# An antibody Fv against a Micromonosporaceae VOC domain protein

An arginine stands out at this site, a long, positively charged side chain at the head of a loop of valines and prolines. It belongs to the target, a VOC domain-containing protein from Micromonosporaceae. Beside the loop lies a helix with several nonpolar side chains and an arginine of its own.

Target sequence: MGFMHADDLVARVRLTVDDAASAMTFYREVFDAIELRRECLVDGQIVGAELVVGRHRLVISAWDSDLTSTGWGEEFPADATDPVLRLECAESAAVLRRAVAAGARVVPPADDTHAVIIRDPVGQRWTLVDGV

Starting antibody Fv: VH: EVQLVESGGGLVQPGGSLRLSCATSGFTFSDYYMSWVRQPPGKALEWLGFIRDTSKGDTTEYSASVKGRFSISRDNSQSILYLQMNTLRAEDSATYYCARDDEYNPDDQYWGQGTSVTVSS VL: DIVMTQSPSSLAVSAGEKVTMSCKSSQSLVNSNTGVDLLAWYQQKPGQSPKLLIYWADLRNSGVPDRFTGSGSGTDFTLTINGVQAEDLAVYYCKQDHNGSTFGGGTKLELK

Modelled complex:
């Protein structure tokens, strides 16, 4: 049962990425994502994944795969909104340093905003906040 | 390829003025902060100021050592950065560098090769 | 303006030795938005433009060898070179980006 309430999953996000394995590595190592499932070709190449990242569910597919023709991720909304996802971190500065070391970029604040926004290597935007 | 080329250096008398240029290529100039840095012969690097990108209104900030005497401007249509230096003093003699800078992503910076300014009677 | 103090001003070591150098700021360099230290280390070889080695106190820039390590936080920072090589002959500068920018006075590294 853990810490997660049924209502704690805030967003369902569908991402098309250049390299599914690299995207999974980033989310697992930097954001401590939990892998729910993956899709592989017969040679073992990863072409899709479903992850829990903080309170969000992300479904990922490689742009050059046929995975969408199989119904992969159809229950997730199309990628038209480009949301900024909130990630609660025990130490957000440490997560920020790991994210940037792994290829994320800081989105410069327009003014004296309080929240830090980053864009990860696959183009998804996140705000990192301290909390449990 | 990102390139930054400074020009306009030379010999100038104390009290004089000089305008340096930094010609840029290989990136969208108006999207970036640009900085000027100088280094007197045999001395430490000294940051002079920067000019923000166009989304931040091309606003400027200066070090205390040059505020009021130097001004930074940019021509986004020609992708050229400028440093106007007025009321020059002997201690302004240095190699002047321009740099593409980034307040939050420091690994995304590039430096020019520098132009020499000598202030002497 | 934030004052940056580097020490020592110069040092000479034999190849393969470990080198440390200090950078101290007159105020904390922690960015209130990001929580990171806005402190960078630069290498300048004779006749060349400065090259970024370390940013945010401890992150190595792309292509920088593992022998270069940044550490410290707040006001006290250290650059360490584990196993100095001939190509490391340079002046090393720290730079704060917390309020405007300020370089330290530099540490010149020489090999015996």
């Amino acid at each position: 049962m853990g810490f997660m309430h049924a209502d704690d999953l805030v967003a369902r996000v569908r991402l098309t990425v250049d390299d599914a394995a690299s995207a999974m590595t980033f989310y697992r190592e930097v954001f401590d994502a939990i892998e729910l499932r993956r899709e592989c070709l017969v040679d073992g190449q990863i072409v899709g994944a479903e992850l829990v990242v903080g309170r969000h569910r992300l479904v990922i597919s490689a742009w050059d795969s046929d995975l969408t023709s199989t119904g992969w991720g159809e229950e997730f909304p199309a990628d038209a909104t480009d949301p900024v996802l909130r990630l609660e971190c025990a130490e957000s500065a440490a997560v920020l340093r790991r994210a940037v070391a792994a290829g994320a970029r800081v989105v410069p604040p327009a003014d004296d905003t309080h929240a830090v926004i980053i864009r990860d290597p696959v183009g998804q935007r996140w705000t990192l906040v301290d909390g449990v | 390829e990102v390139q930054l080329v400074e020009s306009g250096g030379g010999l100038v008398q104390p009290g004089g003025s000089l305008r340096l240029s930094c010609a840029t290529s290989g990136f969208t100039f108006s999207d970036y902060y640009m900085s000027w840095v100088r280094q007197p012969p045999g001395k430490a690097l000294e940051w002079l100021g920067f000019i923000r990108d166009t989304s931040k209104g091309d606003t400027t900030e200066y070090s205390a050592s040059v505020k009021g005497r130097f001004s930074i401007s940019r021509d986004n249509s020609q992708s050229i950065l400028y440093l106007q230096m007025n009321t020059l003093r002997a201690e302004d003699s240095a190699t002047y560098y321009c740099a593409r800078d980034d307040e939050y992503n420091p690994d995304d910076q590039y430096w020019g090769q520098g132009t020499s300014v000598t202030v002497s009677s | 303006d934030i004052v940056m103090t580097q020490s020592p001003s110069s040092l000479a070591v034999s190849a393969g030795e470990k080198v440390t150098m200090s950078c101290k700021s007159s105020q904390s360099l922690v960015n209130s938005n990001t929580g990171v230290d806005l402190l960078a280390w630069y290498q300048q070889k004779p006749g060349q433009s400065p090259k970024l080695l370390i940013y945010w106190a401890d992150l190595r820039n792309s292509g920088v060898p593992d022998r270069f390590t940044g550490s410290g936080s707040g006001t006290d920072f250290t650059l360490t070179i584990n196993g100095v090589q001939a190509e490391d002959l340079a002046v090393y500068y720290c730079k704060q980006d917390h309020n405007g920018s300020t370089f330290g006075g530099g540490t010149k590294l020489e090999l015996k």

All structures here, and all verdicts on whether binding improves, worsens or holds, are computed rather than measured. Numbering runs sequentially along each chain shown and follows no antibody scheme. Binder residues are marked heavy or light, and each trial is built on and compared with the best design so far, called the reference.

In the starting model, CDR-H3 lies along the target loop from R105 to P109. The light chain covers the helix at target L96, R97 and V100, and CDR-L1 also reaches target V116.

## CDR-H3 at the loop, CDR-L2 at the helix

Trial 1, heavy N105S + D108A, is expected to reduce affinity greatly. In the reference, heavy N105 rests against target R105 and V106 and hydrogen bonds to the V106 backbone, while heavy D108 lies against target R105 in a salt bridge. Serine shortens the first side chain, and alanine removes the charge of the second. The Fv can then no longer be placed on the target with confidence. Loss of these polar interactions is a plausible cause, but this trial cannot divide the blame between the substitutions.

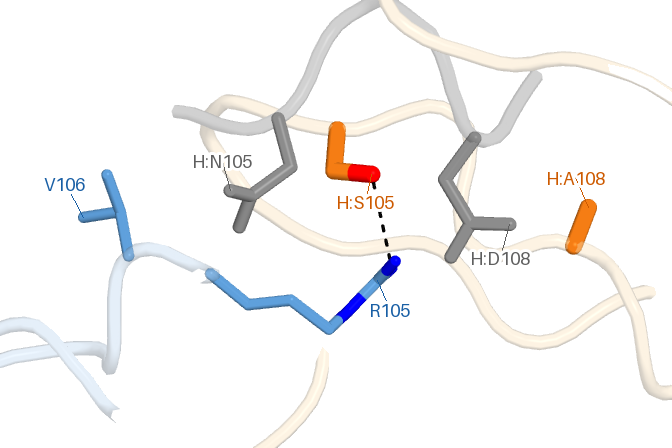
Heavy N105S + D108A beside target R105 and V106, with old side chains in gray, new ones in orange and target residues in blue. The close-ups each come from a single predicted structure, whose polar contacts are dashed; the text goes by what most predictions agree on, which may be fewer bonds.

Trial 2 makes heavy Y104R, which the calculation strongly disfavors. The CDR-H3 tyrosine lies over target V106, P108 and P109, whereas the arginine variant yields no reliable model of the complex. Aromatic rings sit well against proline rings and valine methyl groups. A flexible, charged side chain is probably a poor match for this nonpolar patch.

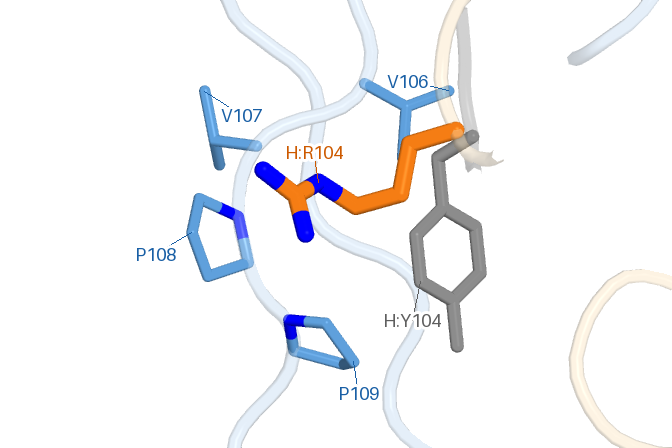
Heavy Y104R with target V106, V107, P108 and P109.

Trial 3, light L59V, is expected to enhance affinity. The leucine in CDR-L2 only grazes R97, V100 and A101 of the target helix. Valine settles against target R97 and A101, and its neighbor light D58 gains close contact with R97. The new side chain appears to fit the helix face better, which may also help seat the adjacent aspartate. Light L59V is carried forward into the new reference.

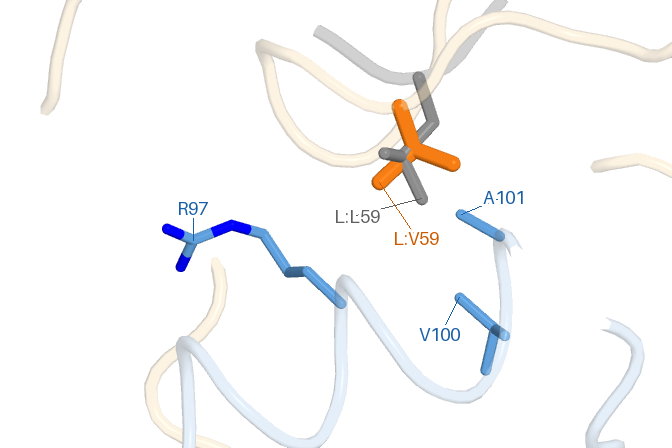
Light L59V facing target R97, V100 and A101.

## CDR-L1, CDR-H3 and the framework around the target loop

In trial 4, heavy E103K + light T34V is expected to give a much weaker binder. Heavy E103 in CDR-H3 sits near the like-charged target D112, so a charge reversal might seem helpful, but the lysine finds no stable partner. In CDR-L1, valine keeps the threonine's contacts with target L96 and V116. Elsewhere, light N33 gains contact with target V116, while light D58 and V59 lose their close fit against target R97. That loosening at the helix may contribute, though neither substitution can be singled out.

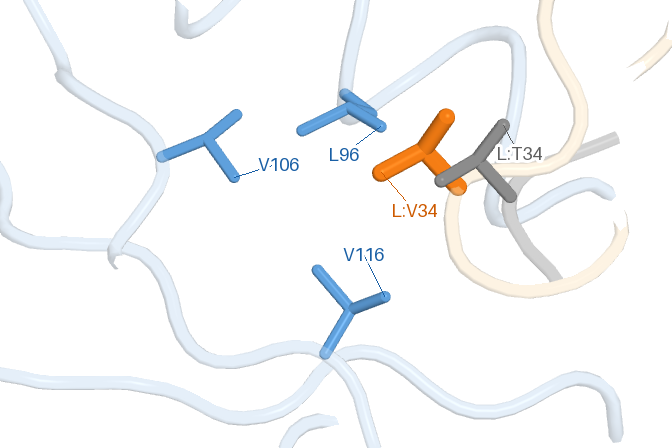
Light T34V among target L96, V106 and V116.

Trial 5, heavy D107Y, is heavily disfavored by the calculation. The CDR-H3 aspartate forms a salt bridge with target R105, and with tyrosine in its place the binding geometry becomes uncertain. The substitution removes a negative charge and adds considerable bulk, either of which could upset the arrangement around the arginine.

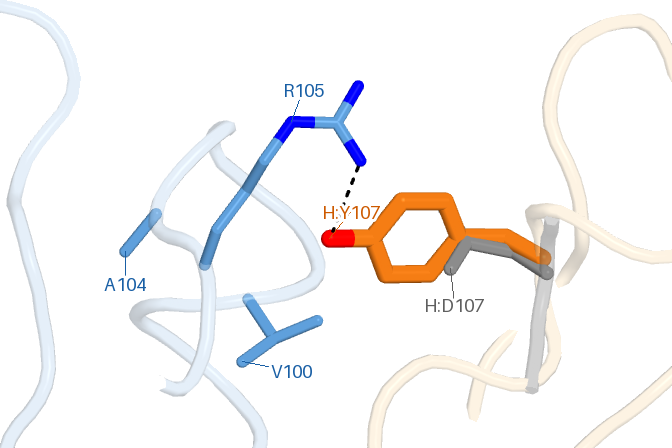
Heavy D107Y near target V100, A104 and R105.

Trial 6 introduces light N33Y + D58E, and the result is expected to be a stronger binder. Light N33 in CDR-L1 only brushes target D112 and V116. The tyrosine reaches much further, lying against target P109, T113, A115 and V116 and hydrogen bonding to the backbone of target V107 and I117. Tyrosine suits such a spot, with a ring for the nonpolar surface and a hydroxyl for exposed backbone groups.

In CDR-L2, light E58 keeps the aspartate's close contact and salt bridge with target R97. Light T34, meanwhile, gives up its contact with target V116. The new interactions suggest that the tyrosine contributes, but the substitutions are not tested separately. Both join the reference.

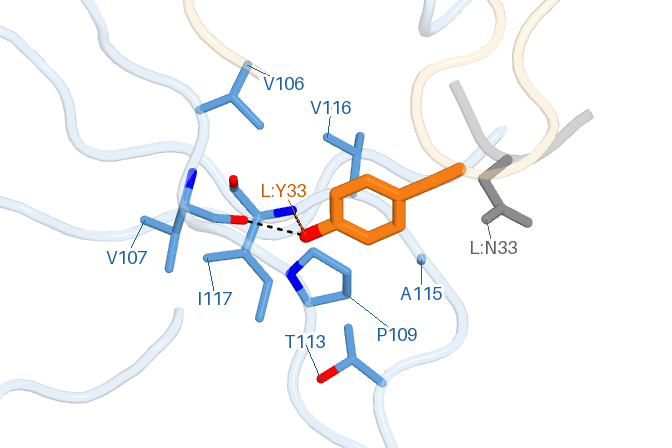
Light N33Y with target V106, V107, P109, T113, A115, V116 and I117.

Trial 7, heavy Y104T, is expected to reduce affinity sharply. The ring that covers target V106, P108 and P109 is gone, and no dependable bound arrangement emerges. Threonine is uncharged, so the charge introduced in trial 2 cannot be the whole problem at this position. Losing the broad aromatic surface would account for both results.

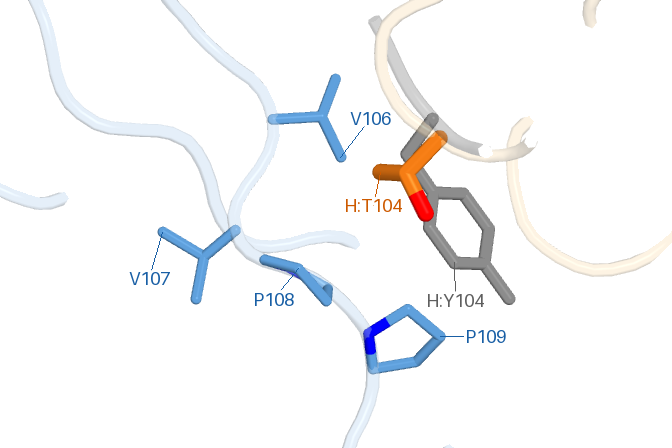
Heavy Y104T next to target V106, V107, P108 and P109.

The calculation disfavors trial 8, light Y55V. This framework tyrosine, just ahead of CDR-L2, touches V100 on the target helix, while valine makes no lasting contact with the target. Valine is chemically compatible with a nonpolar partner, but here it seems too short to reach one.

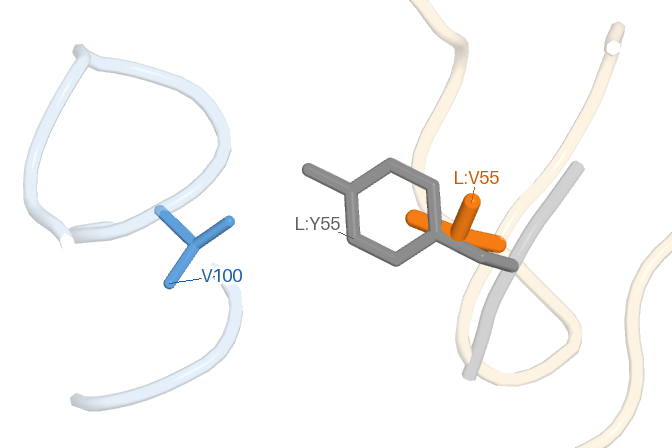
Light Y55V opposite target V100.

Trial 9, heavy N105V, is expected to produce a far weaker binder. The asparagine fits against target R105 and V106 and hydrogen bonds to the V106 backbone. With valine, the position of the Fv on the target is unresolved. Valine is of roughly similar size, but its branched, nonpolar side chain cannot form a hydrogen bond, which suggests that filling the space is not enough.

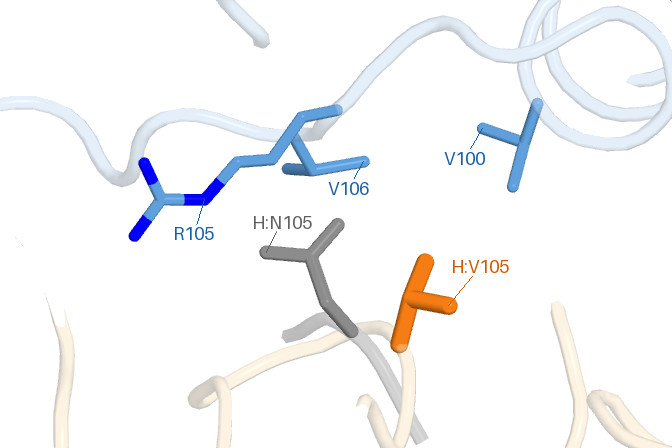
Heavy N105V with target V100, R105 and V106.

Trial 10 takes heavy N105S on its own, and it is strongly disfavored by the calculation. Again the asparagine's contacts with target R105 and V106 give way to a complex too uncertain to interpret. Serine can hydrogen bond, but it is shorter and lacks the amide, so reach and geometry probably matter along with polarity. This substitution alone could explain trial 1, although the reference has changed since then. The separate effect of heavy D108A remains unknown.

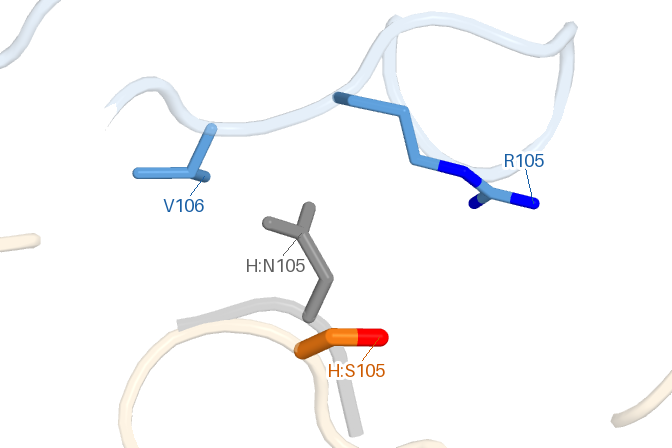
Heavy N105S alongside target R105 and V106.

## From the target helix across to the prolines

Trial 11, light V59M, is favored by the calculation. Methionine meets the same target residues as valine, R97 and A101, and nearby light W56 loses its contact with R97. These contacts do not explain the gain. Since valine improves on leucine and methionine on valine, size alone is no guide either. The unbranched, flexible methionine may simply adapt better to the helix surface. Light M59 is kept in the reference.

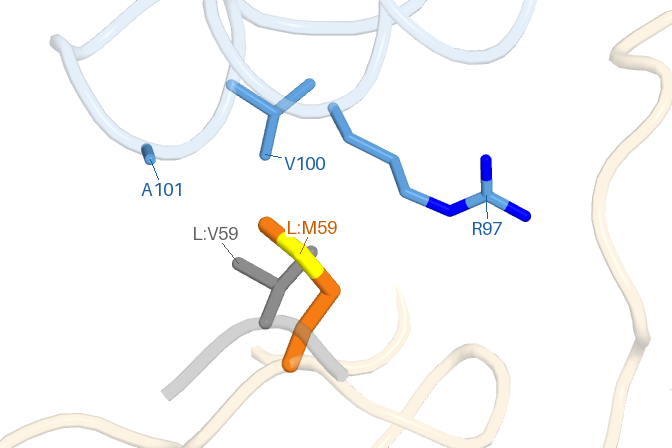
Light V59M beside target R97, V100 and A101.

Trial 12, light S32T, is expected to leave affinity about the same. The CDR-L1 serine makes only glancing contact with target H114, and threonine has no consistent contact at all. A conservative substitution at the rim plausibly has little to gain or lose. The reference retains the serine.

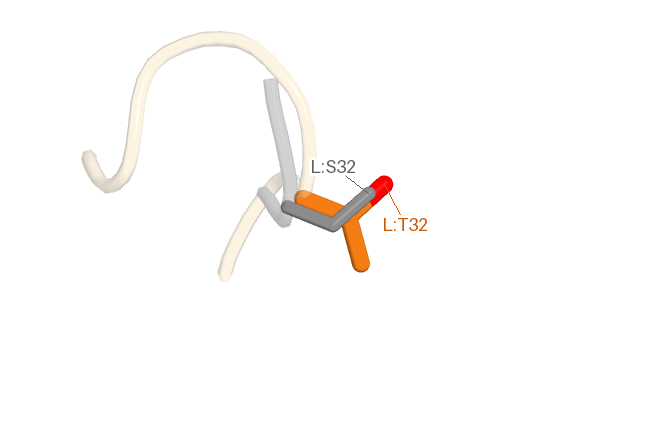
Light S32T, with no target residue near enough to be drawn.

In trial 13, light V36W is expected to reduce affinity. The CDR-L1 valine rests against target R97. Tryptophan keeps that contact, reaches target A93 and hydrogen bonds to its backbone. Heavy D108 also gains close contact with target R105, as does light Y33 with target V106 and P108, but light E58 no longer lies snugly against target R97. The large indole may crowd the surroundings of that arginine. Whatever the cause, the added contacts do not translate into better predicted binding.

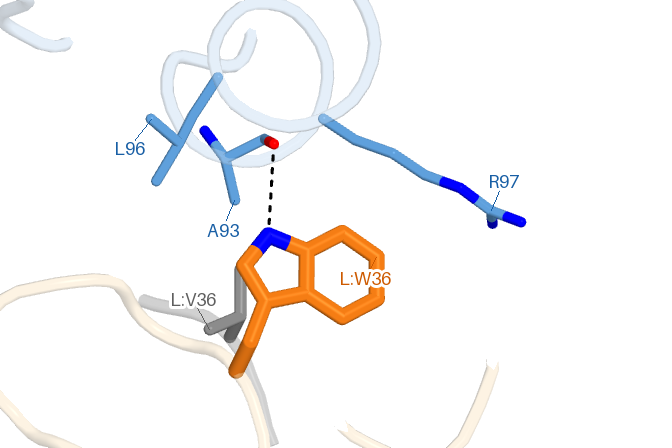
Light V36W with target A93, L96 and R97.

Trial 14, light Y33W + T34V, is expected to yield a much weaker binder. Tryptophan still covers target P109, A115 and V116, and exchanges T113 for V106 and H114. However, it loses the tyrosine's hydrogen bonds to the backbone of target V107 and I117. Light T34 sits firmly against target L96, whereas valine only skims A93, L96 and V116. Further away, heavy D108 gains close contact with target R105, and light E58 loses its close fit against target R97.

The missing hydrogen bonds are a reasonable explanation. Yet light T34V is also present in the strongly disfavored trial 4 and is never tested alone, so the loss cannot be assigned to the tryptophan.

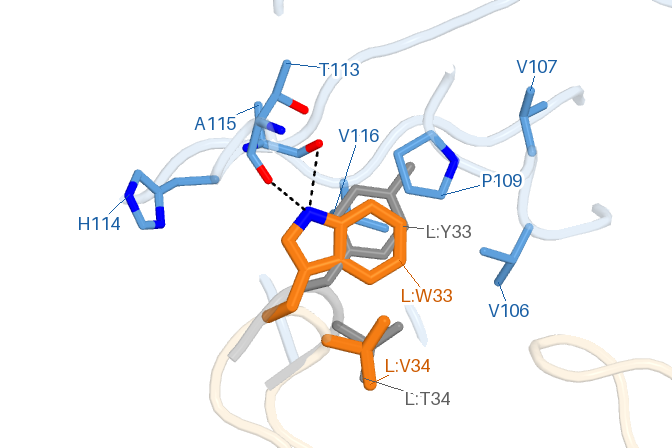
Light Y33W + T34V among target V106, V107, P109, T113, H114, A115 and V116.

Trial 15, heavy Y104Q, is disfavored by the calculation. Glutamine touches the same target residues as tyrosine, V106, P108 and P109, but the salt bridge between heavy D108 and target R105 disappears. The predicted loss is milder than those of arginine and threonine against their references. A flat, neutral amide may partly stand in for the ring while supporting the rest of CDR-H3 less well.

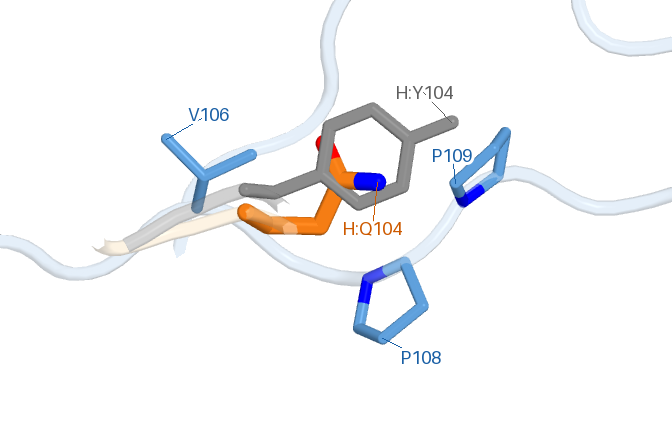
Heavy Y104Q with target V106, P108 and P109.

## The whole interface

The best design overall is the reference established in trial 11. It carries light N33Y + D58E + L59M with an unchanged heavy chain, and is expected to be a much stronger binder than the starting Fv. Its interface is modelled with confidence.

Final sequence: VH: EVQLVESGGGLVQPGGSLRLSCATSGFTFSDYYMSWVRQPPGKALEWLGFIRDTSKGDTTEYSASVKGRFSISRDNSQSILYLQMNTLRAEDSATYYCARDDEYNPDDQYWGQGTSVTVSS VL: DIVMTQSPSSLAVSAGEKVTMSCKSSQSLVNSYTGVDLLAWYQQKPGQSPKLLIYWAEMRNSGVPDRFTGSGSGTDFTLTINGVQAEDLAVYYCKQDHNGSTFGGGTKLELK

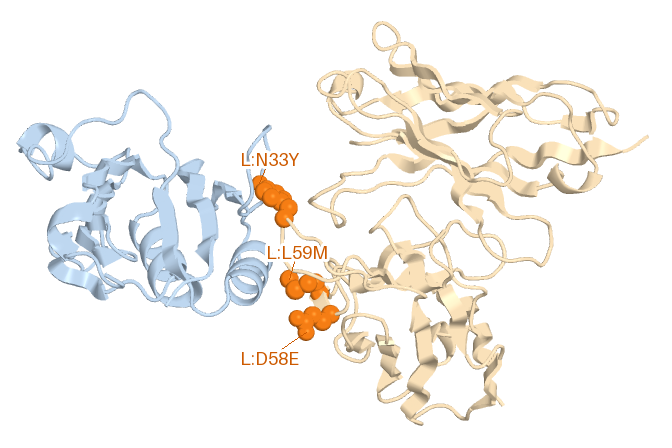
The final complex, with the target in pale blue, the binder in pale orange and the side chains that differ from the start as orange spheres.

Along the target loop, the predictions favor the original CDR-H3. That means the aromatic ring of heavy Y104 over target V106, P108 and P109, the amide of heavy N105 at the V106 backbone, and the carboxylate of heavy D107 paired with target R105. Heavy D108 also pairs with that arginine, though its own contribution is untested. From CDR-L1, light Y33 combines nonpolar contact with hydrogen bonds to the backbone of target V107 and I117. It is favored together with light E58, which keeps a negative charge beside target R97.

At the helix, the predictions favor nonpolar side chains of suitable shape. Methionine is the best of those tried at light 59, against target R97 and A101. Compact valine is preferred to tryptophan at light 36, and tyrosine to valine at light 55, even though that tyrosine is not among the main contacts of the final model. Light W56, never varied, spans target L96, V100 and V106, and light T34 also meets L96.

The predictions argue against replacing the ring at heavy 104, the amide at heavy 105 or the acid at heavy 107, and against a bulky residue at light 36. They also disfavor both combinations containing light T34V. Overall, they favor a binder that sets acidic side chains beside the target's arginines, hydrogen bonds to its exposed backbone and covers its nonpolar surface without crowding it.